# Side-chain swaps in a minibinder against a Helotiales EthD domain

The target was an EthD domain-containing protein from Helotiales fungi, and the sequence used may represent just one of its domains. The binding site spanned several helices, a strand and an adjoining loop.

Target sequence: MSCATVTILYPSGSDINFDMSYYLSSHMPMLLKSWKSYGLTNYTVSKPAEGPYVCICYLNFSSFEGFKKASEGPERKAIREDVQNYTNSKVVLVPAEVVGSV

Starting minibinder, 83 residues: SAALLAQLKFIIFTQYFNLYDEILEEAEEHGLIGRMVELVRQGNYRELNRILEALEPRARRRARRRRRARRRRAARGGRGSRQ

Here is the predicted structure of the unmutated complex.
Amino acid sequence: MSCATVTILYPSGSDINFDMSYYLSSHMPMLLKSWKSYGLTNYTVSKPAEGPYVCICYLNFSSFEGFKKASEGPERKAIREDVQNYTNSKVVLVPAEVVGSV
Amino acid sequence: SAALLAQLKFIIFTQYFNLYDEILEEAEEHGLIGRMVELVRQGNYRELNRILEALEPRARRRARRRRRARRRRAARGGRGSRQ
């Protein structure tokens, strides 16, 4: 059984806004609570110094299957609908199985 | 098949997270689900992505209409049946 990561990417742009305070204080706590039962163990939010993303979030799941189940679960609707409250960016998720770590 | 449809939905979930339901609704209304499932079976992700990109503006409009409708209901629901 291998762990999984899910990288959440928020592309930047001249018209893109991102409310980091809301994200950290409201969205991510709700996401963690909603997906904990699927194996979401923790997350890391990074603010890139520059480049094509205004925010990058790293989710750690205890298994890839857990994330797959989360993607099919009822909680996704509320999580998705909350995005408009902190950004107009087009959110992209990149799930991956962990094949190595130290 | 059911497995291929699940795989299509997973692709849409990860690539169009904000617009997941709207993309699927637009695809169904345009009769594209069957073709999109076949493209997944073939591994033809270039053509699948072209279809998804074509659906995206329509899905965004649907999402905006849906958001406006929710805001109107919330404003009325906050006072009940005042009107």
């Amino acid at each position: 059984m291998s762990c999984a990561t899910v990288t959440i990417l928020y592309p930047s742009g001249s018209d893109i806004n991102f409310d980091m305070s809301y994200y950290l204080s409201s969205h991510m706590p709700m996401l963690l609570k909603s997906w904990k039962s699927y194996g979401l163990t923790n997350y890391t939010v990074s603010k890139p110094a520059e480049g094509p993303y205004v925010c990058i979030c790293y989710l750690n799941f205890s298994s890839f299957e857990g994330f797959k189940k989360a993607s099919e679960g009822p909680e996704r609707k509320a999580i998705r609908e909350d995005v408009q409250n902190y950004t107009n960016s087009k959110v992209v998720l990149v799930p991956a199985e962990v094949v190595g770590s130290v | 098949s059911a497995a291929l449809l699940a795989q299509l939905k997973f692709i849409i979930f990860t690539q169009y997270f904000n617009l997941y339901d709207e993309i699927l609704e637009e695809a169904e209304e345009h009769g594209l689900i069957g073709r999109m499932v076949e493209l997944v079976r073939q591994g033809n992700y270039r053509e699948l992505n072209r279809i998804l990109e074509a659906l995206e503006p329509r899905a965004r409009r649907r999402a905006r209409r849906r958001r406006r409708a929710r805001r109107r209901r919330a404003a009325r629901g906050g006072r009940g049946s005042r009107q």

All structures and outcomes described here were computed, and remain plausible predictions untested by experiment.

In the starting model, binder Phe10 and Phe13, on helix 1, and Phe17, in the following loop, lay against a largely hydrophobic target surface that included Trp35, Phe67, Ile79 and Leu93. Binder helices 2 and 4 reached charged residues nearby. Each variant was built from the running best, initially the starting design, and compared with it.

## 1. F10L + F13L + Y20W

This variant was a far poorer predicted binder. Binder Phe10 and Phe13 had shared target Phe67 and Ser71, while binder Tyr20 had rested on target Arg76. With the swaps, the model could not place the binder reliably. Leucine is hydrophobic but lacks a broad, flat ring, so lost packing was a plausible cause, though the bulkier tryptophan could also have contributed.

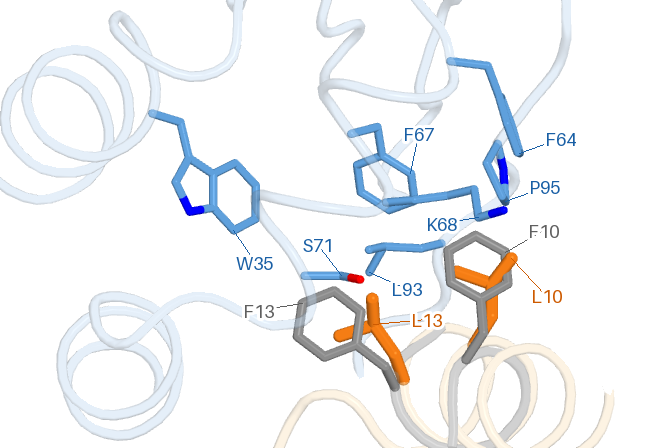
F10L and F13L near target Trp35, Phe67 and Leu93, with old side chains in gray, new ones in orange and target residues in blue. Dashes in these pictures mark polar contacts in a single prediction; the text follows the consensus of the predictions, so the two can differ.

## 2. Q15K + E56Q

The pair ranked worse. Binder position 15, on helix 1, only grazed the target strand with either side chain. On helix 4, neutral Gln56 gave up the salt bridge from Glu56 to target Lys90. Binder Tyr16 also left that lysine, and binder Arg60 came close to it, so a less favorable charge balance may have hurt.

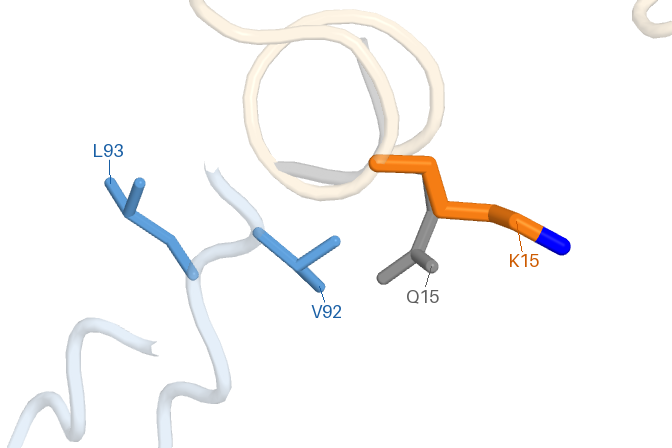
Q15K beside target Val92 and Leu93.

## 3. F10M + F13Y

These swaps came out far behind in the prediction. Binder Met10 kept target Phe67 and Lys68 but lost Phe64, Ser71 and Pro95. Binder Tyr13 no longer reached target Trp35 or Arg76, and binder Asn18 lost its hydrogen bonds to the target backbone. A flexible chain and a hydroxyl-bearing ring apparently fitted less well than the original phenylalanines.

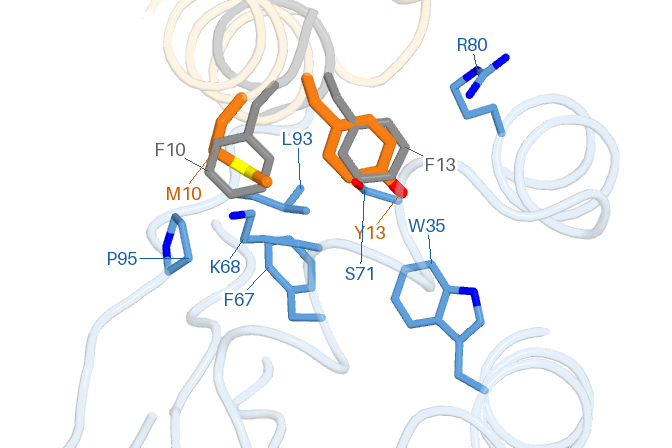
F10M and F13Y near target Trp35, Phe67, Lys68 and Pro95.

## 4. F10W + Y16R + N18Y

This variant was expected to be a weaker binder. Binder Trp10 retained most of the phenylalanine's contacts, missing only target Ser71. In the binder loop, Arg16 lost the packing of Tyr16 on target Lys90. Tyr18 traded hydrogen bonds to the backbone of target Ser89 and Val91 for a backbone hydrogen bond to Arg80. The decline could not be assigned to any one swap.

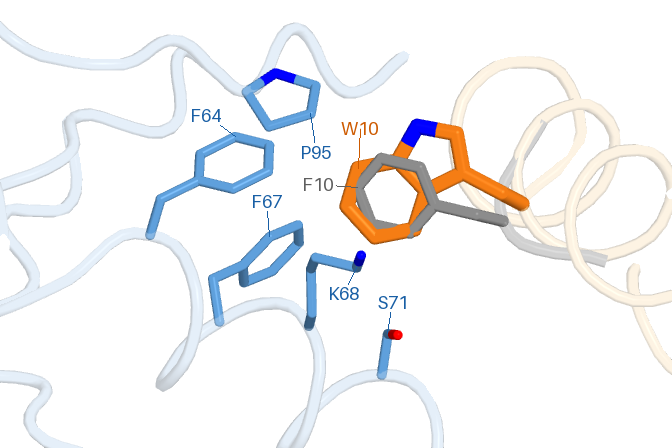
F10W among target Phe64, Phe67, Lys68, Ser71 and Pro95.

## 5. A6Q + F10Y + Y20K

The combination ranked far worse. Binder Gln6, like the alanine before it, made no lasting contact. Binder Tyr10 lost target Phe64 and Pro95, perhaps because its hydroxyl suited that nonpolar spot poorly. Binder Lys20 replaced ring packing on target Arg76 with a nearby positive charge, probably a repulsive one. The salt bridge to target Lys90 also disappeared.

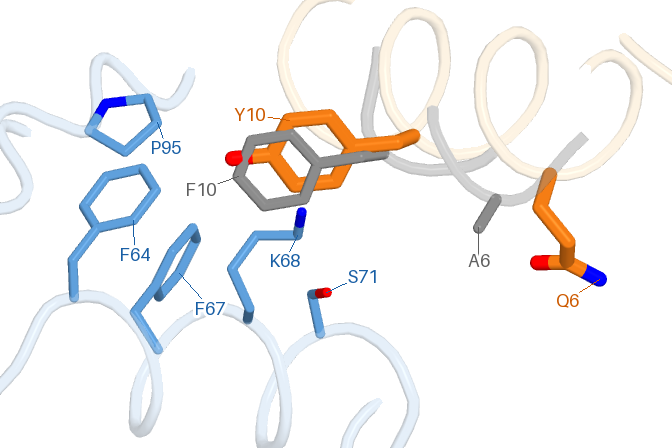
A6Q and F10Y, with target Phe64, Phe67, Lys68 and Pro95.

## 6. E56Y + A74R + Q83R

The prediction was essentially unchanged, and the starting design remained the running best. Binder Tyr56 packed against target Lys90 in place of the salt bridge, suggesting that a ring along the lysine's hydrocarbon chain could substitute for charge pairing. Binder positions 74 and 83, toward the C-terminus, engaged the target neither before nor after.

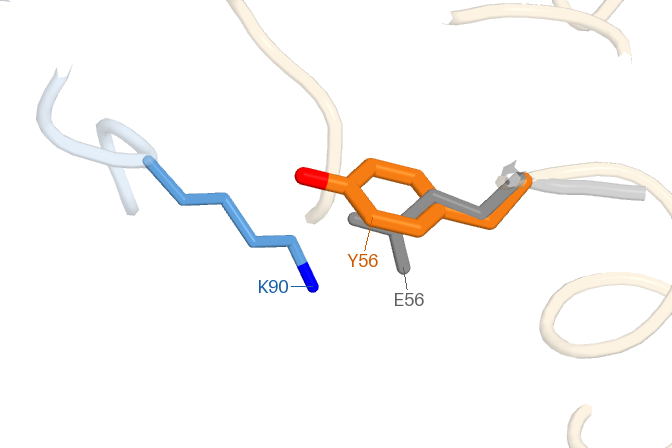
E56Y next to target Lys90.

## 7. F13M + F17K

This variant was a much poorer predicted binder, with no dependable docked arrangement. Binder Phe17 had nestled against target Ile79, Arg80, Val83, Val91 and Leu93. Lysine would bring a charge to that mostly greasy patch, beside an arginine, while Met13 removed the ring that had met target Trp35. Either could have undone the interface.

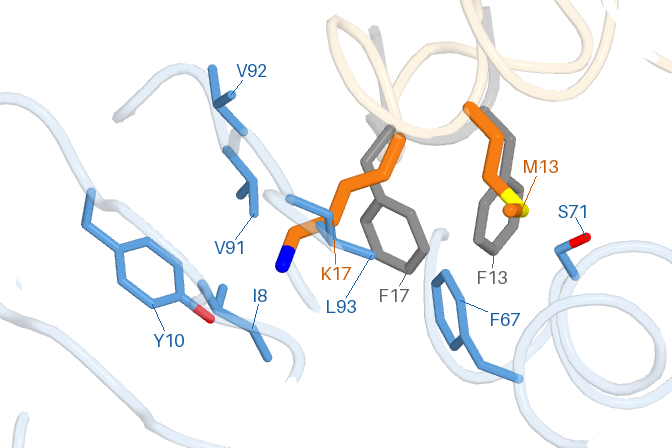
F13M and F17K, laid onto the earlier design's pose, with target Phe67, Ser71, Val91 and Leu93.

## 8. A6S + N18T

The pair came out ahead in the prediction and became the running best. Binder Ser6 added a hydrogen bond from helix 1 to target Lys68, which alanine's methyl group could not make. Binder Thr18 gave up the asparagine's hydrogen bonds to the target backbone and packed on target Val83 instead. Binder Arg60 settled against target Lys90, while binder Tyr16 left it and Phe13 lost target Leu93. The new polar and nonpolar contacts may have outweighed the losses, but neither swap was tested alone.

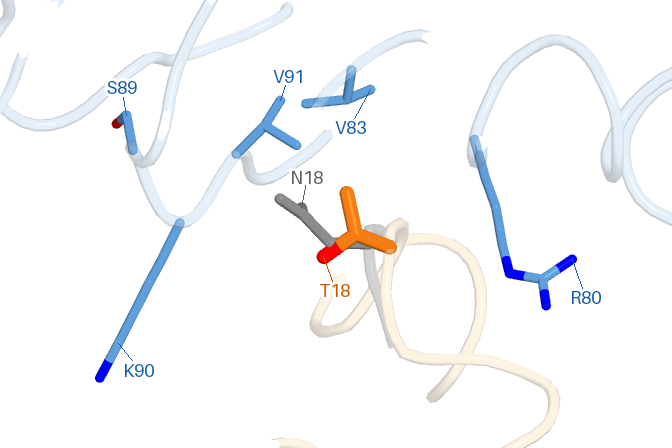
N18T near target Arg80, Val83, Ser89 and Val91.

## 9. F13K + T14A

These swaps ranked far worse, and the binder's placement became uncertain. Lys13 put a positive charge where a ring had met target Trp35, Phe67 and Arg76. Binder Thr14, also on helix 1, had packed on target Phe67, Leu93 and Pro95 and formed a backbone hydrogen bond with Leu93. Alanine could in principle keep that bond, but would offer less packing.

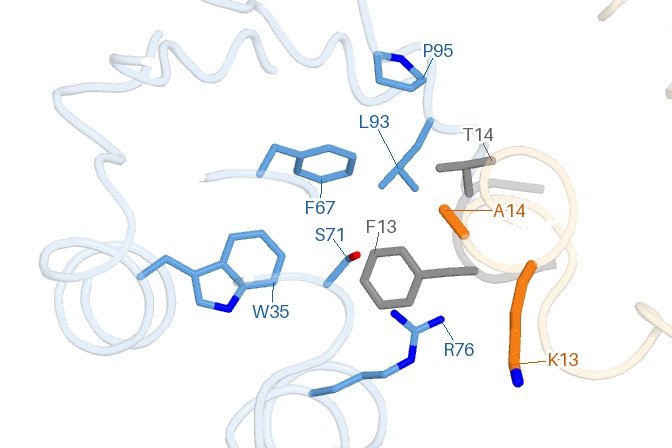
F13K and T14A near target Trp35, Phe67, Leu93 and Pro95.

## 10. Q15M + D21K

This variant was expected to be a much weaker binder. Binder position 15 still only brushed the target strand. On helix 2, Asp21 had formed salt bridges with target Arg76 and Arg80, whereas Lys21 scarcely reached Arg80. Reversing the charge opposite these arginines seemed the likelier cause.

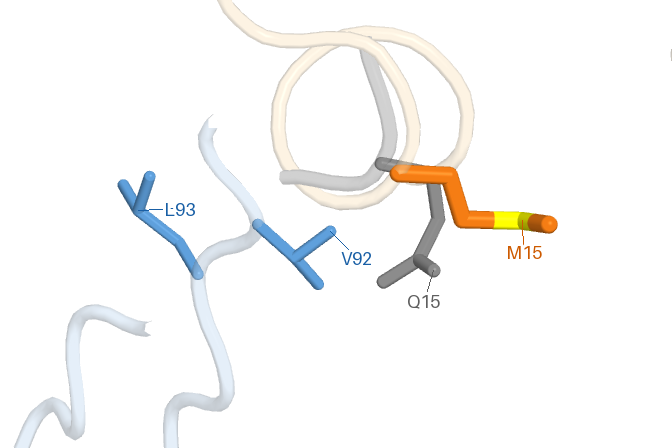
Q15M beside target Val92 and Leu93.

## 11. L19A + Y20Q

The variant was a better predicted binder and took over as the running best. Binder loop position 19 had no persistent target contact in either form. Binder Gln20 replaced the tyrosine's packing on target Arg76 with hydrogen bonds to Arg76 and Arg80, and binder Phe13 regained target Leu93. An amide can accept hydrogen bonds from arginine without adding positive charge, which may explain the gain, although an indirect effect of Ala19 remained possible.

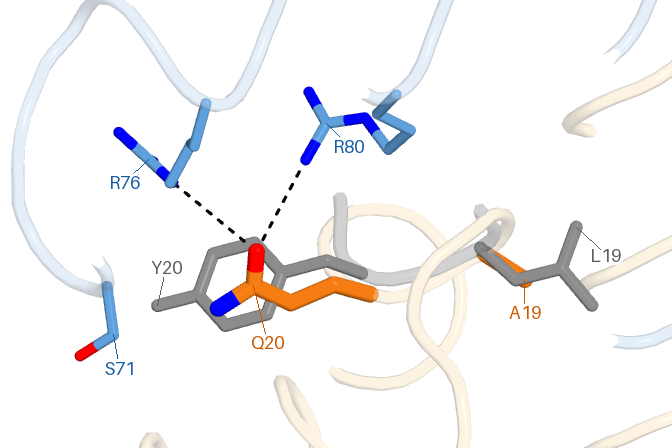
L19A and Y20Q, with target Ser71, Arg76 and Arg80.

## 12. F17V + D21A

This pair fell far behind in the prediction, and no convincing complex emerged. Binder Val17 was probably too short to span the patch from target Ile79 to Leu93, and binder Ala21 could not keep the salt bridge to target Arg80. Packing and charge pairing were changed together, so their shares were unclear.

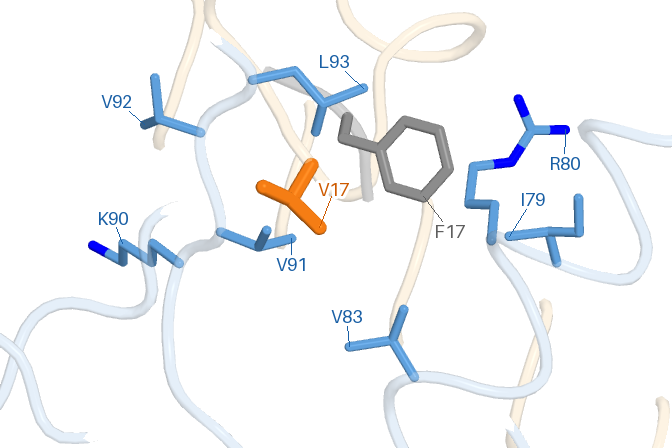
F17V, laid onto the earlier design's pose, near target Ile79, Val83, Val91 and Leu93.

## 13. F13S + F17A

The variant ranked far worse, without a trustworthy binding position. The two binder rings had together covered the target from Trp35 and Phe67 across to Val83 and Val91, meeting at Leu93. Serine and alanine would leave much of that surface bare, which pointed to the importance of hydrophobic bulk here.

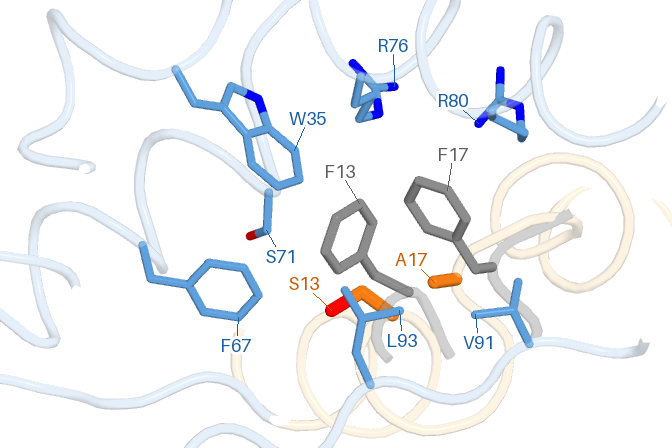
F13S and F17A, laid onto the earlier design's pose, with target Trp35, Phe67, Val91 and Leu93.

## 14. Q7E + H30R + R67A

This combination was expected to be a stronger binder and became the running best. On binder helix 1, Glu7 formed a salt bridge with target Lys68, where glutamine had made no stable contact. Position 30, on helix 2, stayed out of the interface. On helix 4, Ala67 surrendered the arginine's packing on target Glu81 and Gln84.

Elsewhere, binder Asp21 gained a salt bridge to target Lys77 and binder Glu22 one to Arg80, while binder Thr18 made a backbone hydrogen bond to Arg80. The bridge from binder Glu56 to target Lys90 was lost. Better overall charge pairing was a reasonable explanation, though no swap could be credited individually.

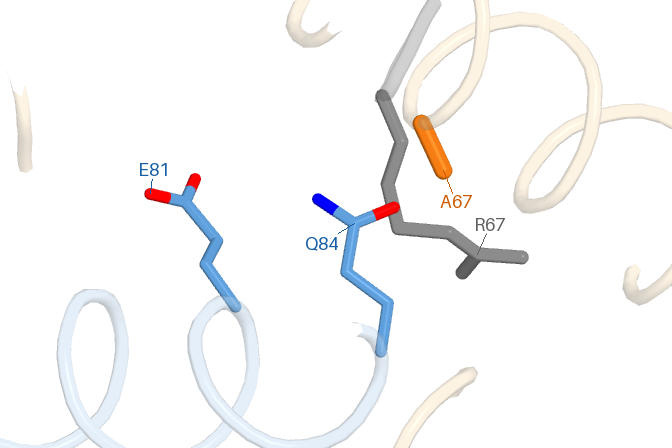
R67A near target Glu81 and Gln84.

## 15. F10T + R70N

These swaps gave a poorer predicted binder. Small Thr10 made only glancing contact with target Lys68 and Ser71, abandoning Phe64, Phe67 and Pro95, although binder Thr14 picked up Phe67. On binder helix 4, Asn70 reduced the arginine's salt bridge with target Glu81 to a hydrogen bond, while removing a like charge near target Arg80. The contacts did not explain why this variant suffered less than those carrying Met10 or Tyr10.

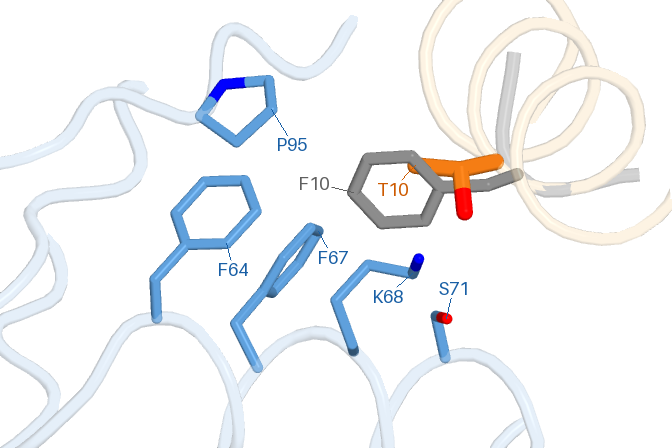
F10T near target Phe64, Phe67, Lys68, Ser71 and Pro95.

## 16. F17L + D21Q

The pair ranked far worse, and the model found no reliable fit. Binder Leu17 kept hydrophobicity but lacked the ring, and neutral Gln21 could not reproduce the aspartate's salt bridges to target Arg76, Lys77 and Arg80. Even these fairly mild swaps were apparently too much in combination.

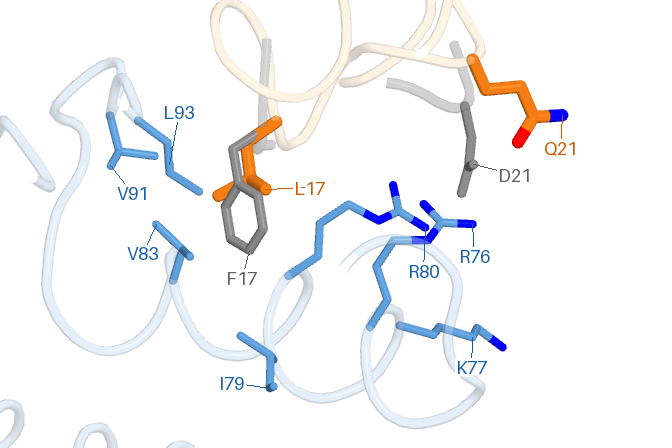
F17L and D21Q near target Arg76, Lys77, Ile79, Arg80 and Leu93.

## The final design and what the target favored

The best design was variant 14, which carried A6S + Q7E + N18T + L19A + Y20Q + H30R + R67A. It ranked far better than the start, and its interface was predicted with confidence.

Final sequence: SAALLSELKFIIFTQYFTAQDEILEEAEERGLIGRMVELVRQGNYRELNRILEALEPRARRRARRRARARRRRAARGGRGSRQ

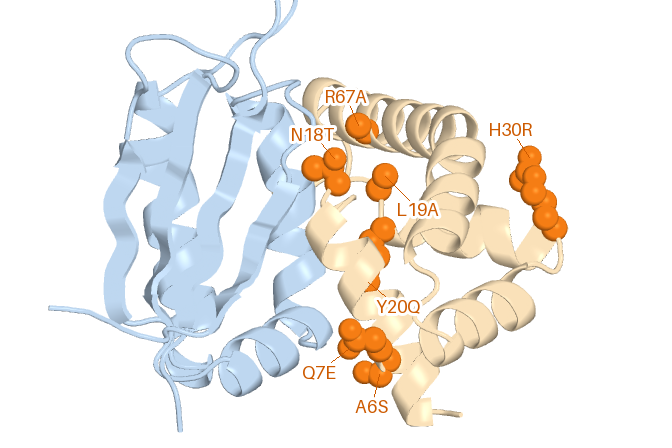
The final complex, with the target in pale blue, the binder in pale orange and side chains that differ from the start as orange spheres.

The predictions favored phenylalanine at binder positions 10, 13 and 17. Phe10 covered target Phe64, Phe67 and Pro95, Phe13 met Trp35 and Leu93, and Phe17 lay on Ile79, Val83 and Val91. Binder Thr14 joined this core through packing and a backbone hydrogen bond to target Leu93, and Thr18 extended it at Val83.

Around the core, the predictions favored acids and hydrogen-bonding groups. Binder Asp21 and Glu22, with Gln20 alongside, faced the basic cluster of target Arg76, Lys77 and Arg80. Binder Glu7 paired with target Lys68, and Ser6 now bonded to Glu72. On helix 4, binder Arg70 paired with target Glu81 and Arg71 bonded to Gln84, whereas Arg67 and the salt bridge from Glu56 appeared dispensable.

The predictions argued against replacing any of the three phenylalanines, even with another hydrophobic or aromatic residue, against removing the acid at position 21, and against lysine at 20 or 21. Every variant doing so fell behind, though always with other swaps present.